# Fitting a helical minibinder to profilin

A protein surface that mixes oily and polar groups poses a chemical problem. A binder gains by shielding rings and aliphatic side chains from water, but pays for any polar group it buries without a partner. The site considered here, on the actin-binding protein profilin from Parachela, was such a surface: its terminal helices presented tyrosines, valines and leucines among amides and charges.

Target sequence: MSWQDYVNNNLLGTGTCTGAAIAGHDGNIWAEGGDIAGRVTQAELTKISNAFNDPSGFQADGVRIGGDRYIYLTSDGTVMRIKKGAGGAIIVKTGQAIILATYNDTIQPGQCSVVVEKLGDYLKSVGY

Starting binder sequence: QPPPDEELHELFSRFMARIYKEYRKADREGSAKAIKRAEAFAEKIFKEFPKELKEELERRRNQ

The 63-residue binder met profilin through a proline-rich N-terminal loop, a first helix that supplied much of the interface, and a second helix alongside. Each candidate was made by mutating the current lead, meaning the best design so far, and was compared with it. All structures and binding effects described here were computed rather than measured.

## Candidate 1: Y23F

Given Y23F, the candidate was expected to surpass the starting design in binding profilin. On the binder's first helix, both Tyr23 and its replacement lay against target Gln111 and Val114. Removing the hydroxyl may have made the ring cheaper to bury, although the unchanged partners offered no clear explanation. The mutation was carried forward.

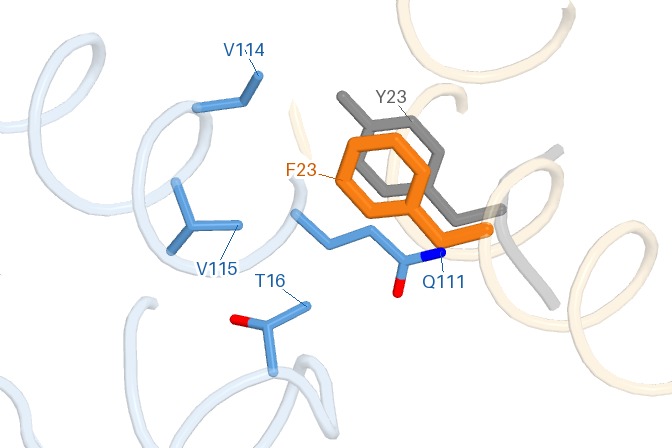
Y23F near target Gln111 and Val114, with the old side chain gray, the new one orange and target residues blue. Only one of the repeated predictions is pictured each time, with dashes for its possible hydrogen bonds; the description keeps to bonds found in a majority of the models.

## Candidate 2: H9F and I35Q

When H9F and I35Q were introduced, the modelled complex was tighter. In the first helix, binder His9 had touched target Met1 and Tyr6 and hydrogen-bonded with Asn10 and Tyr122. Phenylalanine gave up those bonds but spread across target Met1, Asp5, Tyr6 and Asn9. In the second helix, binder Gln35 kept isoleucine's contact with target Gln108 and added a hydrogen bond to Gln111. Broader packing, the new amide or both could have helped, and both mutations joined the current lead.

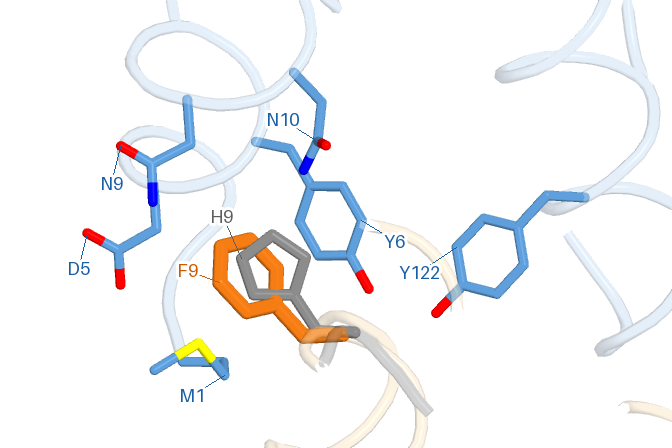
H9F among target Met1, Asp5, Tyr6, Asn9, Asn10 and Tyr122.

## Candidate 3: L8Q

Predicted affinity with L8Q was severely compromised. Binder Leu8, early in the first helix, had rested on target Tyr122 and Val126. Glutamine still reached both, but this position's backbone hydrogen bond to Tyr122 disappeared, and binder Leu53 left target Val126. A polar amide was probably a poor cover for this oily patch. The leucine was retained.

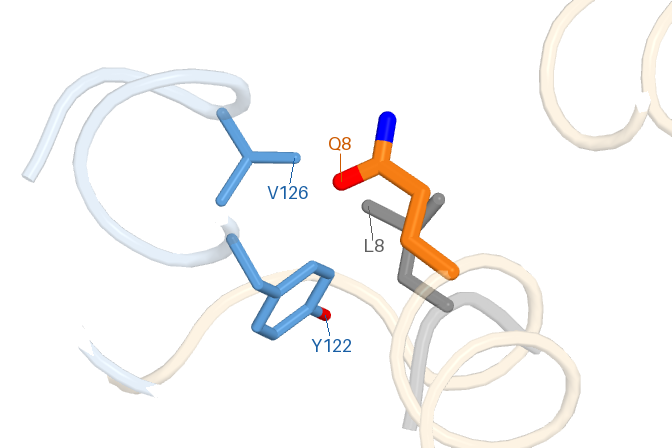
L8Q beside target Tyr122 and Val126.

## Candidate 4: F12V

Given F12V, the candidate was expected to fall far short of the current lead. Binder Phe12 had reached from the first helix to target Asn10, Lys118, Leu119 and Tyr122. Valine made no lasting contact, the binder shifted, and its Pro4 and Met16 lost target Leu123 and Val115, respectively. The short side chain apparently could not, unaided, replace a ring spanning both target helices. The mutation was dropped.

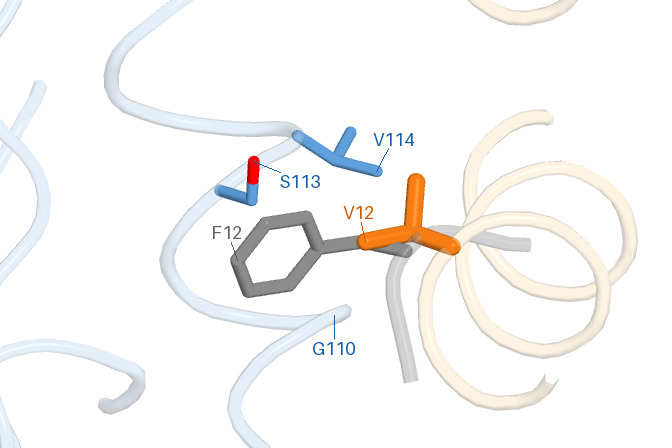
F12V with target Gly110, Ser113 and Val114, the old binder overlaid on the new pose.

## Candidate 5: P4M and S13D

When P4M and S13D were introduced, the computed complex was much weaker. The binder's loop residue Pro4 had nestled among target Trp3, Tyr6, Tyr122, Leu123, Val126 and Tyr128, whereas methionine reached only Met1. On the first helix, binder Asp13 merely grazed target Asn10, with which serine had formed a hydrogen bond. Proline's compact ring suits an aromatic hollow, but either loss could have mattered. Neither mutation was kept.

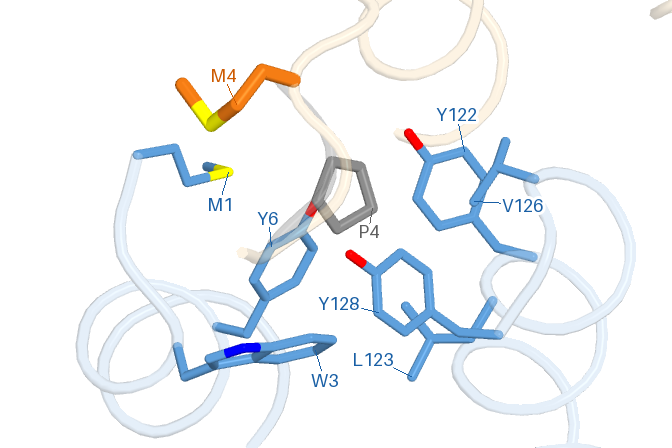
P4M with target Met1, Trp3, Tyr6, Tyr122 and Tyr128.

## Candidate 6: F12V and Y20M

Predicted affinity with F12V and Y20M was essentially unaltered. Binder Val12 now touched target Tyr6 and Tyr122, while Met20, farther along the helix, added target Thr16 to tyrosine's contact with Thr14. Binder Phe15 also reached target Tyr122. Since F12V alone had fared so poorly, Y20M appeared to compensate, perhaps by letting the helix settle differently. The current lead stayed unchanged.

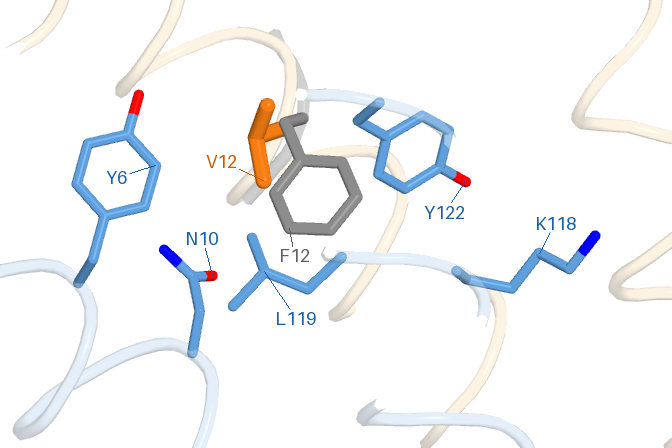
F12V among target Tyr6, Asn10, Lys118, Leu119 and Tyr122.

## Candidate 7: F23I

Given F23I, binding was expected to fall well below that of the current lead. Binder Phe23 had covered target Thr16, Gln111 and Val114. Isoleucine missed Val114, and neighbouring binder Arg24 lost its hydrogen bond to target Gln111. Hydrophobicity alone seemed insufficient without the reach of a flat ring, and phenylalanine remained.

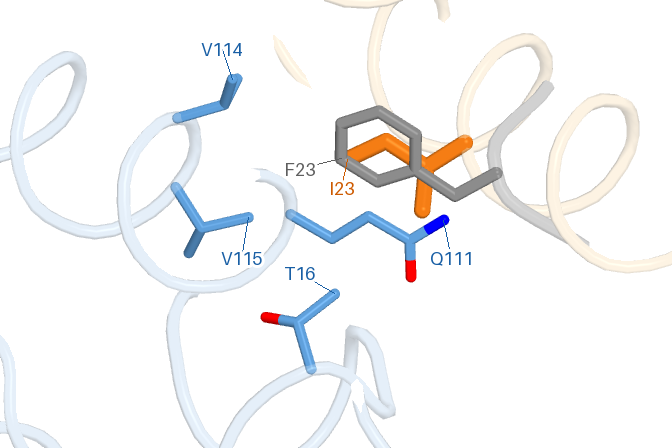
F23I near target Thr16, Gln111, Val114 and Val115.

## Candidate 8: P3R and L53W

With P3R and L53W introduced, the modelled complex was far weaker. Binder Pro3 had lain against target Ser2, Trp3 and Tyr6. Arginine instead made a backbone hydrogen bond to target Tyr128, and binder Gln1 lost its hold. In the second helix, binder Trp53 met target Tyr122 in place of Val126. A more flexible loop or the bulky indole could have been responsible, and both mutations were discarded.

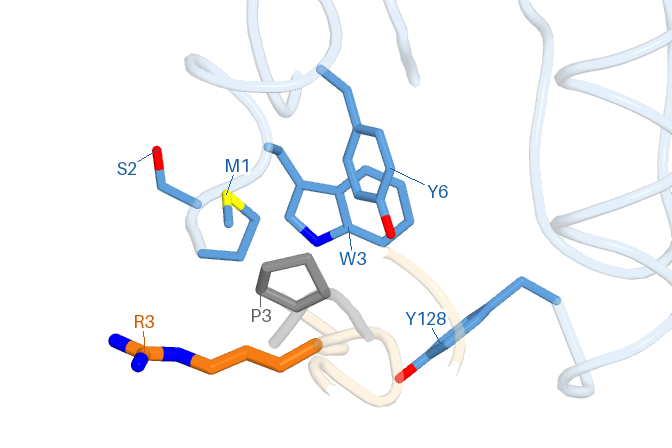
P3R beside target Ser2, Trp3, Tyr6 and Tyr128.

## Candidate 9: F9L and F12L

Computed affinity with F9L and F12L was greatly compromised. Together, the binder's two rings had covered a stretch running from target Met1 and Tyr6 across to Leu119 and Tyr122. The candidate could not be placed reliably, so its contacts were unknown, though the smaller leucines may have left that surface underfilled. It was set aside.

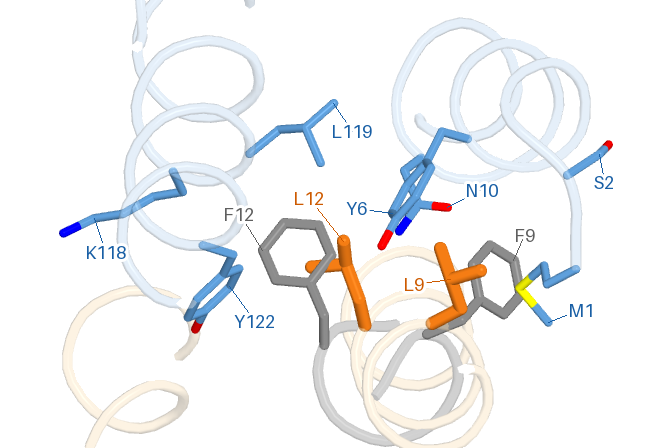
F9L and F12L with target Met1, Tyr6, Asn10, Leu119 and Tyr122.

## Candidate 10: F12L and L53F

Given F12L and L53F, the candidate was expected to trail the current lead by a wide margin. Binder Leu12 kept target Asn10 and Tyr122 and gained Tyr6, but lost Lys118 and Leu119. Binder Phe53 touched target Tyr122 as well as Val126, while binder Glu43 lost a salt bridge to target Lys118. Shallower packing at position 12 was a plausible but unisolated cause. Neither mutation advanced.

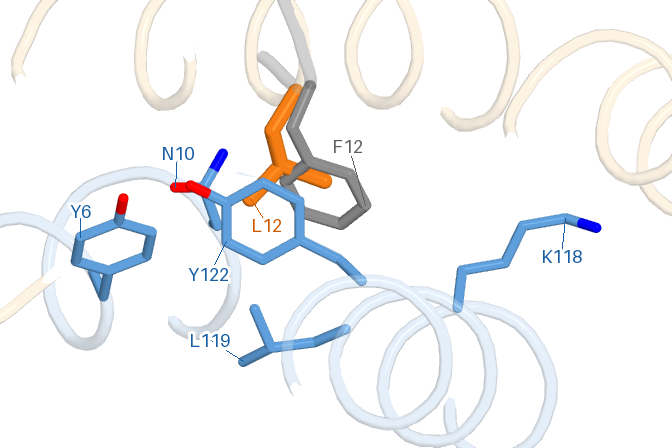
F12L among target Tyr6, Asn10, Lys118, Leu119 and Tyr122.

## Candidate 11: F23H and F46L

When F23H and F46L were introduced, the predicted complex was much weaker. Binder Phe23 had covered the patch around target Val114, and Phe46, on the second helix, had leaned on target Lys118. Histidine is more polar than phenylalanine and leucine is smaller, but no dependable arrangement emerged to show what either did. Both phenylalanines stayed.

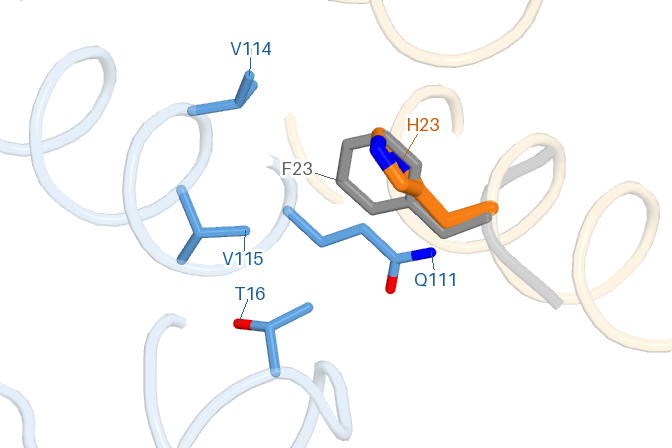
F23H near target Thr16, Gln111 and Val114, the candidate overlaid on the earlier design's pose.

## Candidate 12: F49E

Predicted affinity with F49E was compromised. Binder Phe49, on the second helix, had touched target Tyr122, whereas glutamate found no stable partner. Binder Leu57 also replaced Leu53 against target Val126. A carboxylate probably preferred water to an aromatic neighbour, and the mutation was rejected.

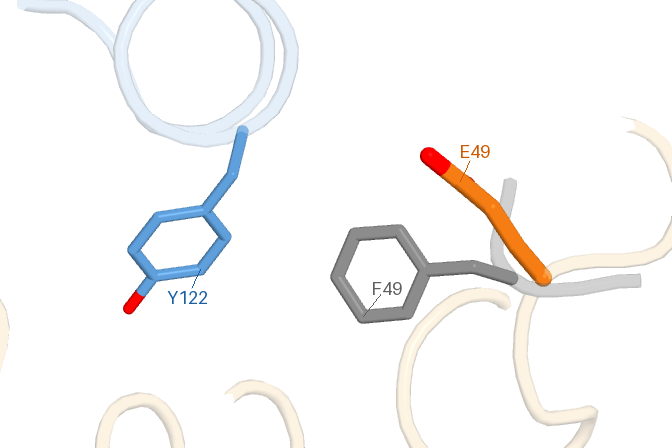
F49E beside target Tyr122.

## Candidate 13: P2R and F23Y

Given P2R and F23Y, the candidate was expected to roughly equal the current lead in binding. Binder Arg2 preserved the loop's backbone hydrogen bond to target Tyr128, an interaction that need not depend on the side chain. Binder Tyr23 kept target Thr16, Gln111 and Val114. The contacts did not explain why reversing Y23F carried no net cost in this pairing. Neither mutation was adopted.

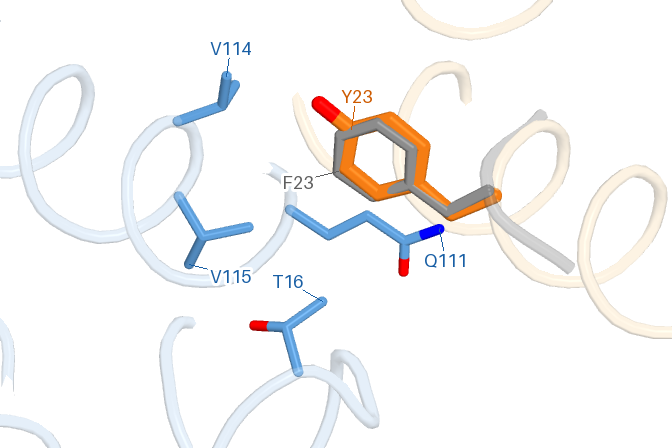
F23Y near target Thr16, Gln111, Val114 and Val115.

## Candidate 14: L53R

When L53R was introduced, the modelled complex was about as tight as before. Binder Arg53 exchanged leucine's contact with target Val126 for contact with Ser125, including a hydrogen bond to its backbone. Backbone bonding to target Tyr122 also moved from binder Leu8 to binder Asp5 and Phe9. Gains and losses seemed to balance, and the current lead stood.

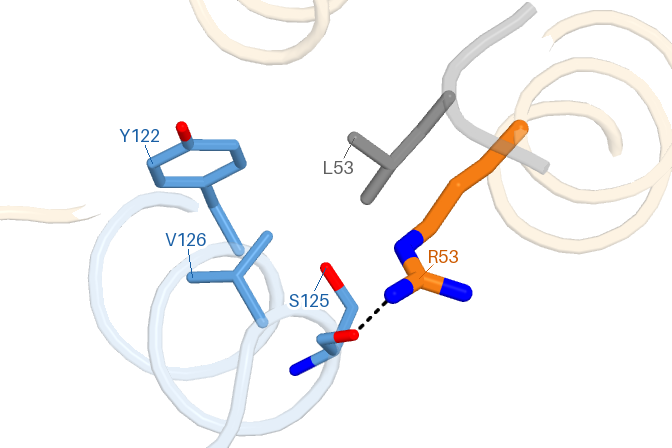
L53R beside target Tyr122, Ser125 and Val126.

## Candidate 15: F12Y and F23Y

Computed affinity with F12Y and F23Y was sharply reduced. Each mutation added a hydroxyl to an interface ring, and the binder's placement became uncertain. Because F23Y had been tolerated alongside P2R, suspicion fell on a hydroxyl at binder position 12, near target Leu119, but F12Y was never tested alone. The candidate was dropped.

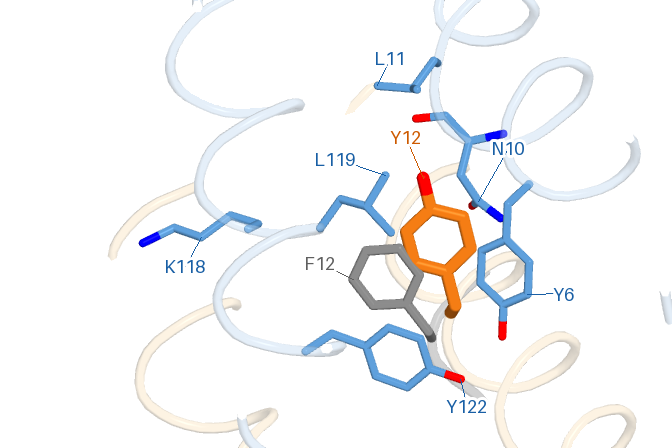
F12Y near target Asn10, Leu11, Leu119 and Tyr122, the candidate overlaid on the earlier design's pose.

## Candidate 16: E39D

Given E39D, binding was expected to be about level with the current lead. Binder Glu39, on the second helix, had touched target Gly110, while the shorter aspartate had no persistent contact. The salt bridge from binder Glu43 to target Lys118 also vanished, suggesting that neither interaction contributed much. Glutamate was retained.

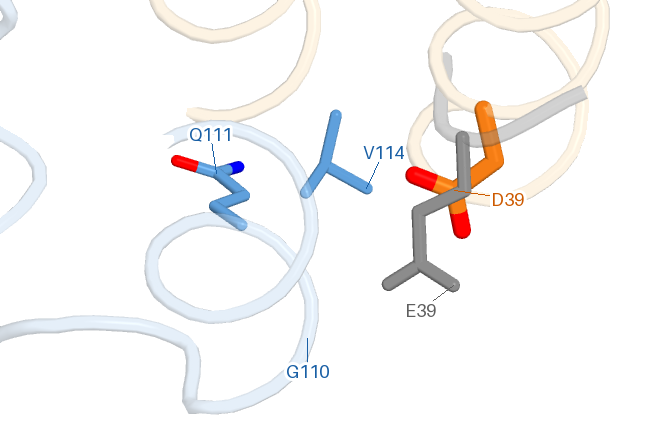
E39D near target Gly110, Gln111 and Val114.

## Candidate 17: F49M

When F49M was introduced, the computed complex was far weaker. Binder Met49 still touched target Tyr122, as phenylalanine had. Taken with F49E, this suggested a preference for an aromatic ring, although the contacts did not explain why methionine cost more than glutamate. The mutation was not kept.

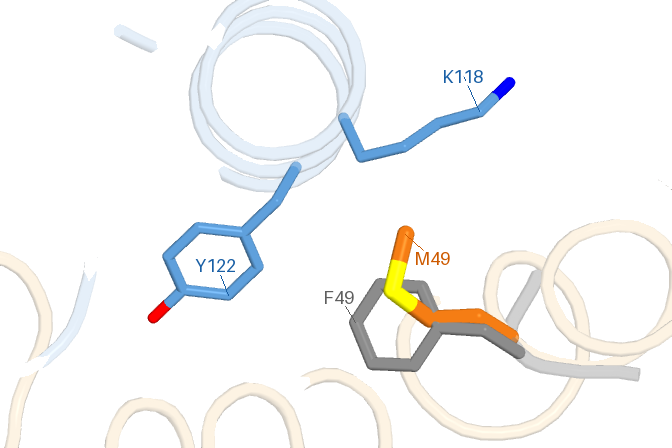
F49M beside target Lys118 and Tyr122.

## Candidate 18: P50K

Predicted affinity with P50K was greatly improved. Binder Pro50, in the second helix, had made no sustained contact with profilin. Lysine formed a salt bridge with target Asp121 and a hydrogen bond with Ser125, and binder Leu57 gained target Val126. The long, positive side chain probably paid off by reaching these polar partners, and removing proline may also have eased the helix. This candidate became the current lead.

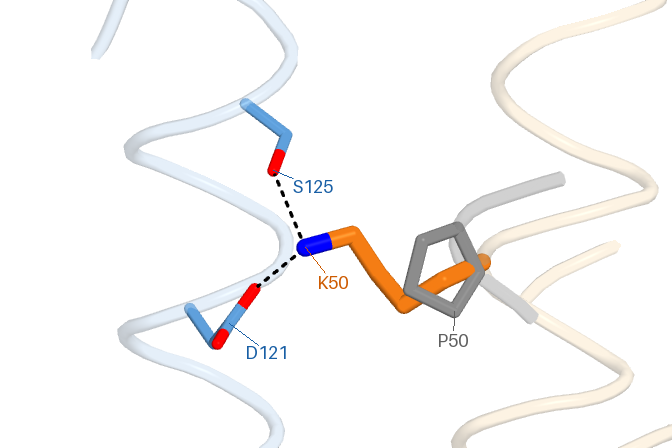
P50K beside target Asp121 and Ser125.

## Candidate 19: Q1S

Given Q1S, the candidate was expected to bind about as well as the current lead. At the binder's N-terminus, serine kept the backbone hydrogen bond to target Trp3 but lost glutamine's bond to Gln96 and contact with Tyr128. Such interactions at a chain end were probably worth little. The mutation was not carried forward.

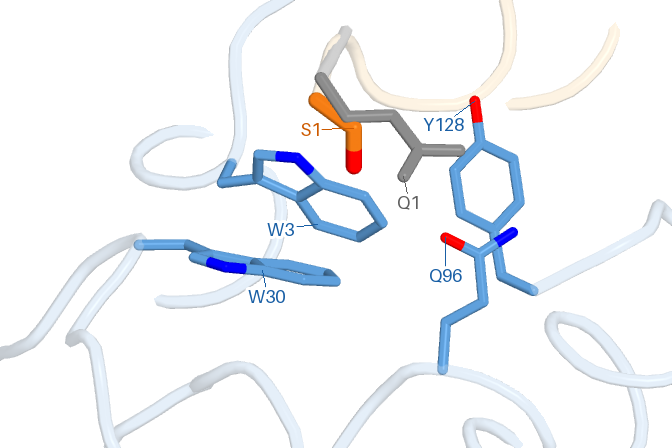
Q1S near target Trp3, Trp30, Gln96 and Tyr128.

## The design with H9F, Y23F, I35Q and P50K

Candidate 18 was the best design overall and was predicted to bind far better than the starting binder, with a confidently modelled interface.

Final binder sequence: QPPPDEELFELFSRFMARIYKEFRKADREGSAKAQKRAEAFAEKIFKEFKKELKEELERRRNQ

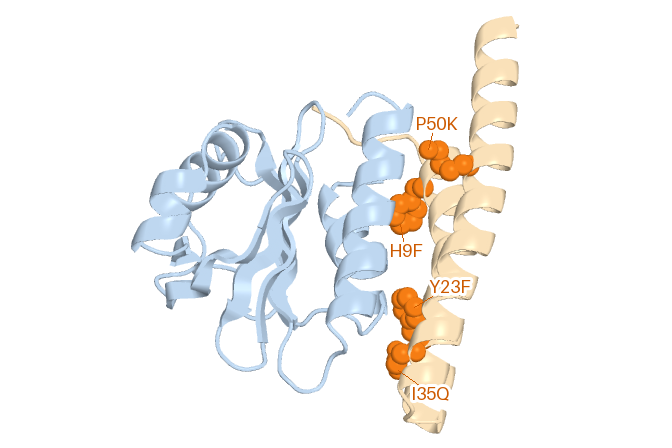
The final complex, with profilin pale blue, the binder pale orange and the side chains changed from the start as orange spheres.

## What this profilin site asks of a binder

The predictions favored closely fitted nonpolar side chains around target Tyr122: binder Pro4 in the aromatic hollow, aliphatic Leu8, and the rings of Phe12 and Phe49. They also favored a ring at binder position 23 over target Val114, with phenylalanine ahead of tyrosine in the direct comparison. Binder Phe9 and Gln35 were supported only as a pair, and Pro3, Pro4, Ser13 and Phe46 only by double mutations that replaced them.

Beside this core, the predictions strongly favored lysine at binder position 50, facing target Asp121 and Ser125. Binder positions 1, 2, 39 and 53 each tolerated some change. The changes to avoid were polar replacements at binder positions 8 and 49, and removal of the rings at 12, 23 or 49 even for another hydrophobic side chain, although Y20M appeared to offset F12V. Overall, the models favored preserving shape in the core and matching charge at its edge.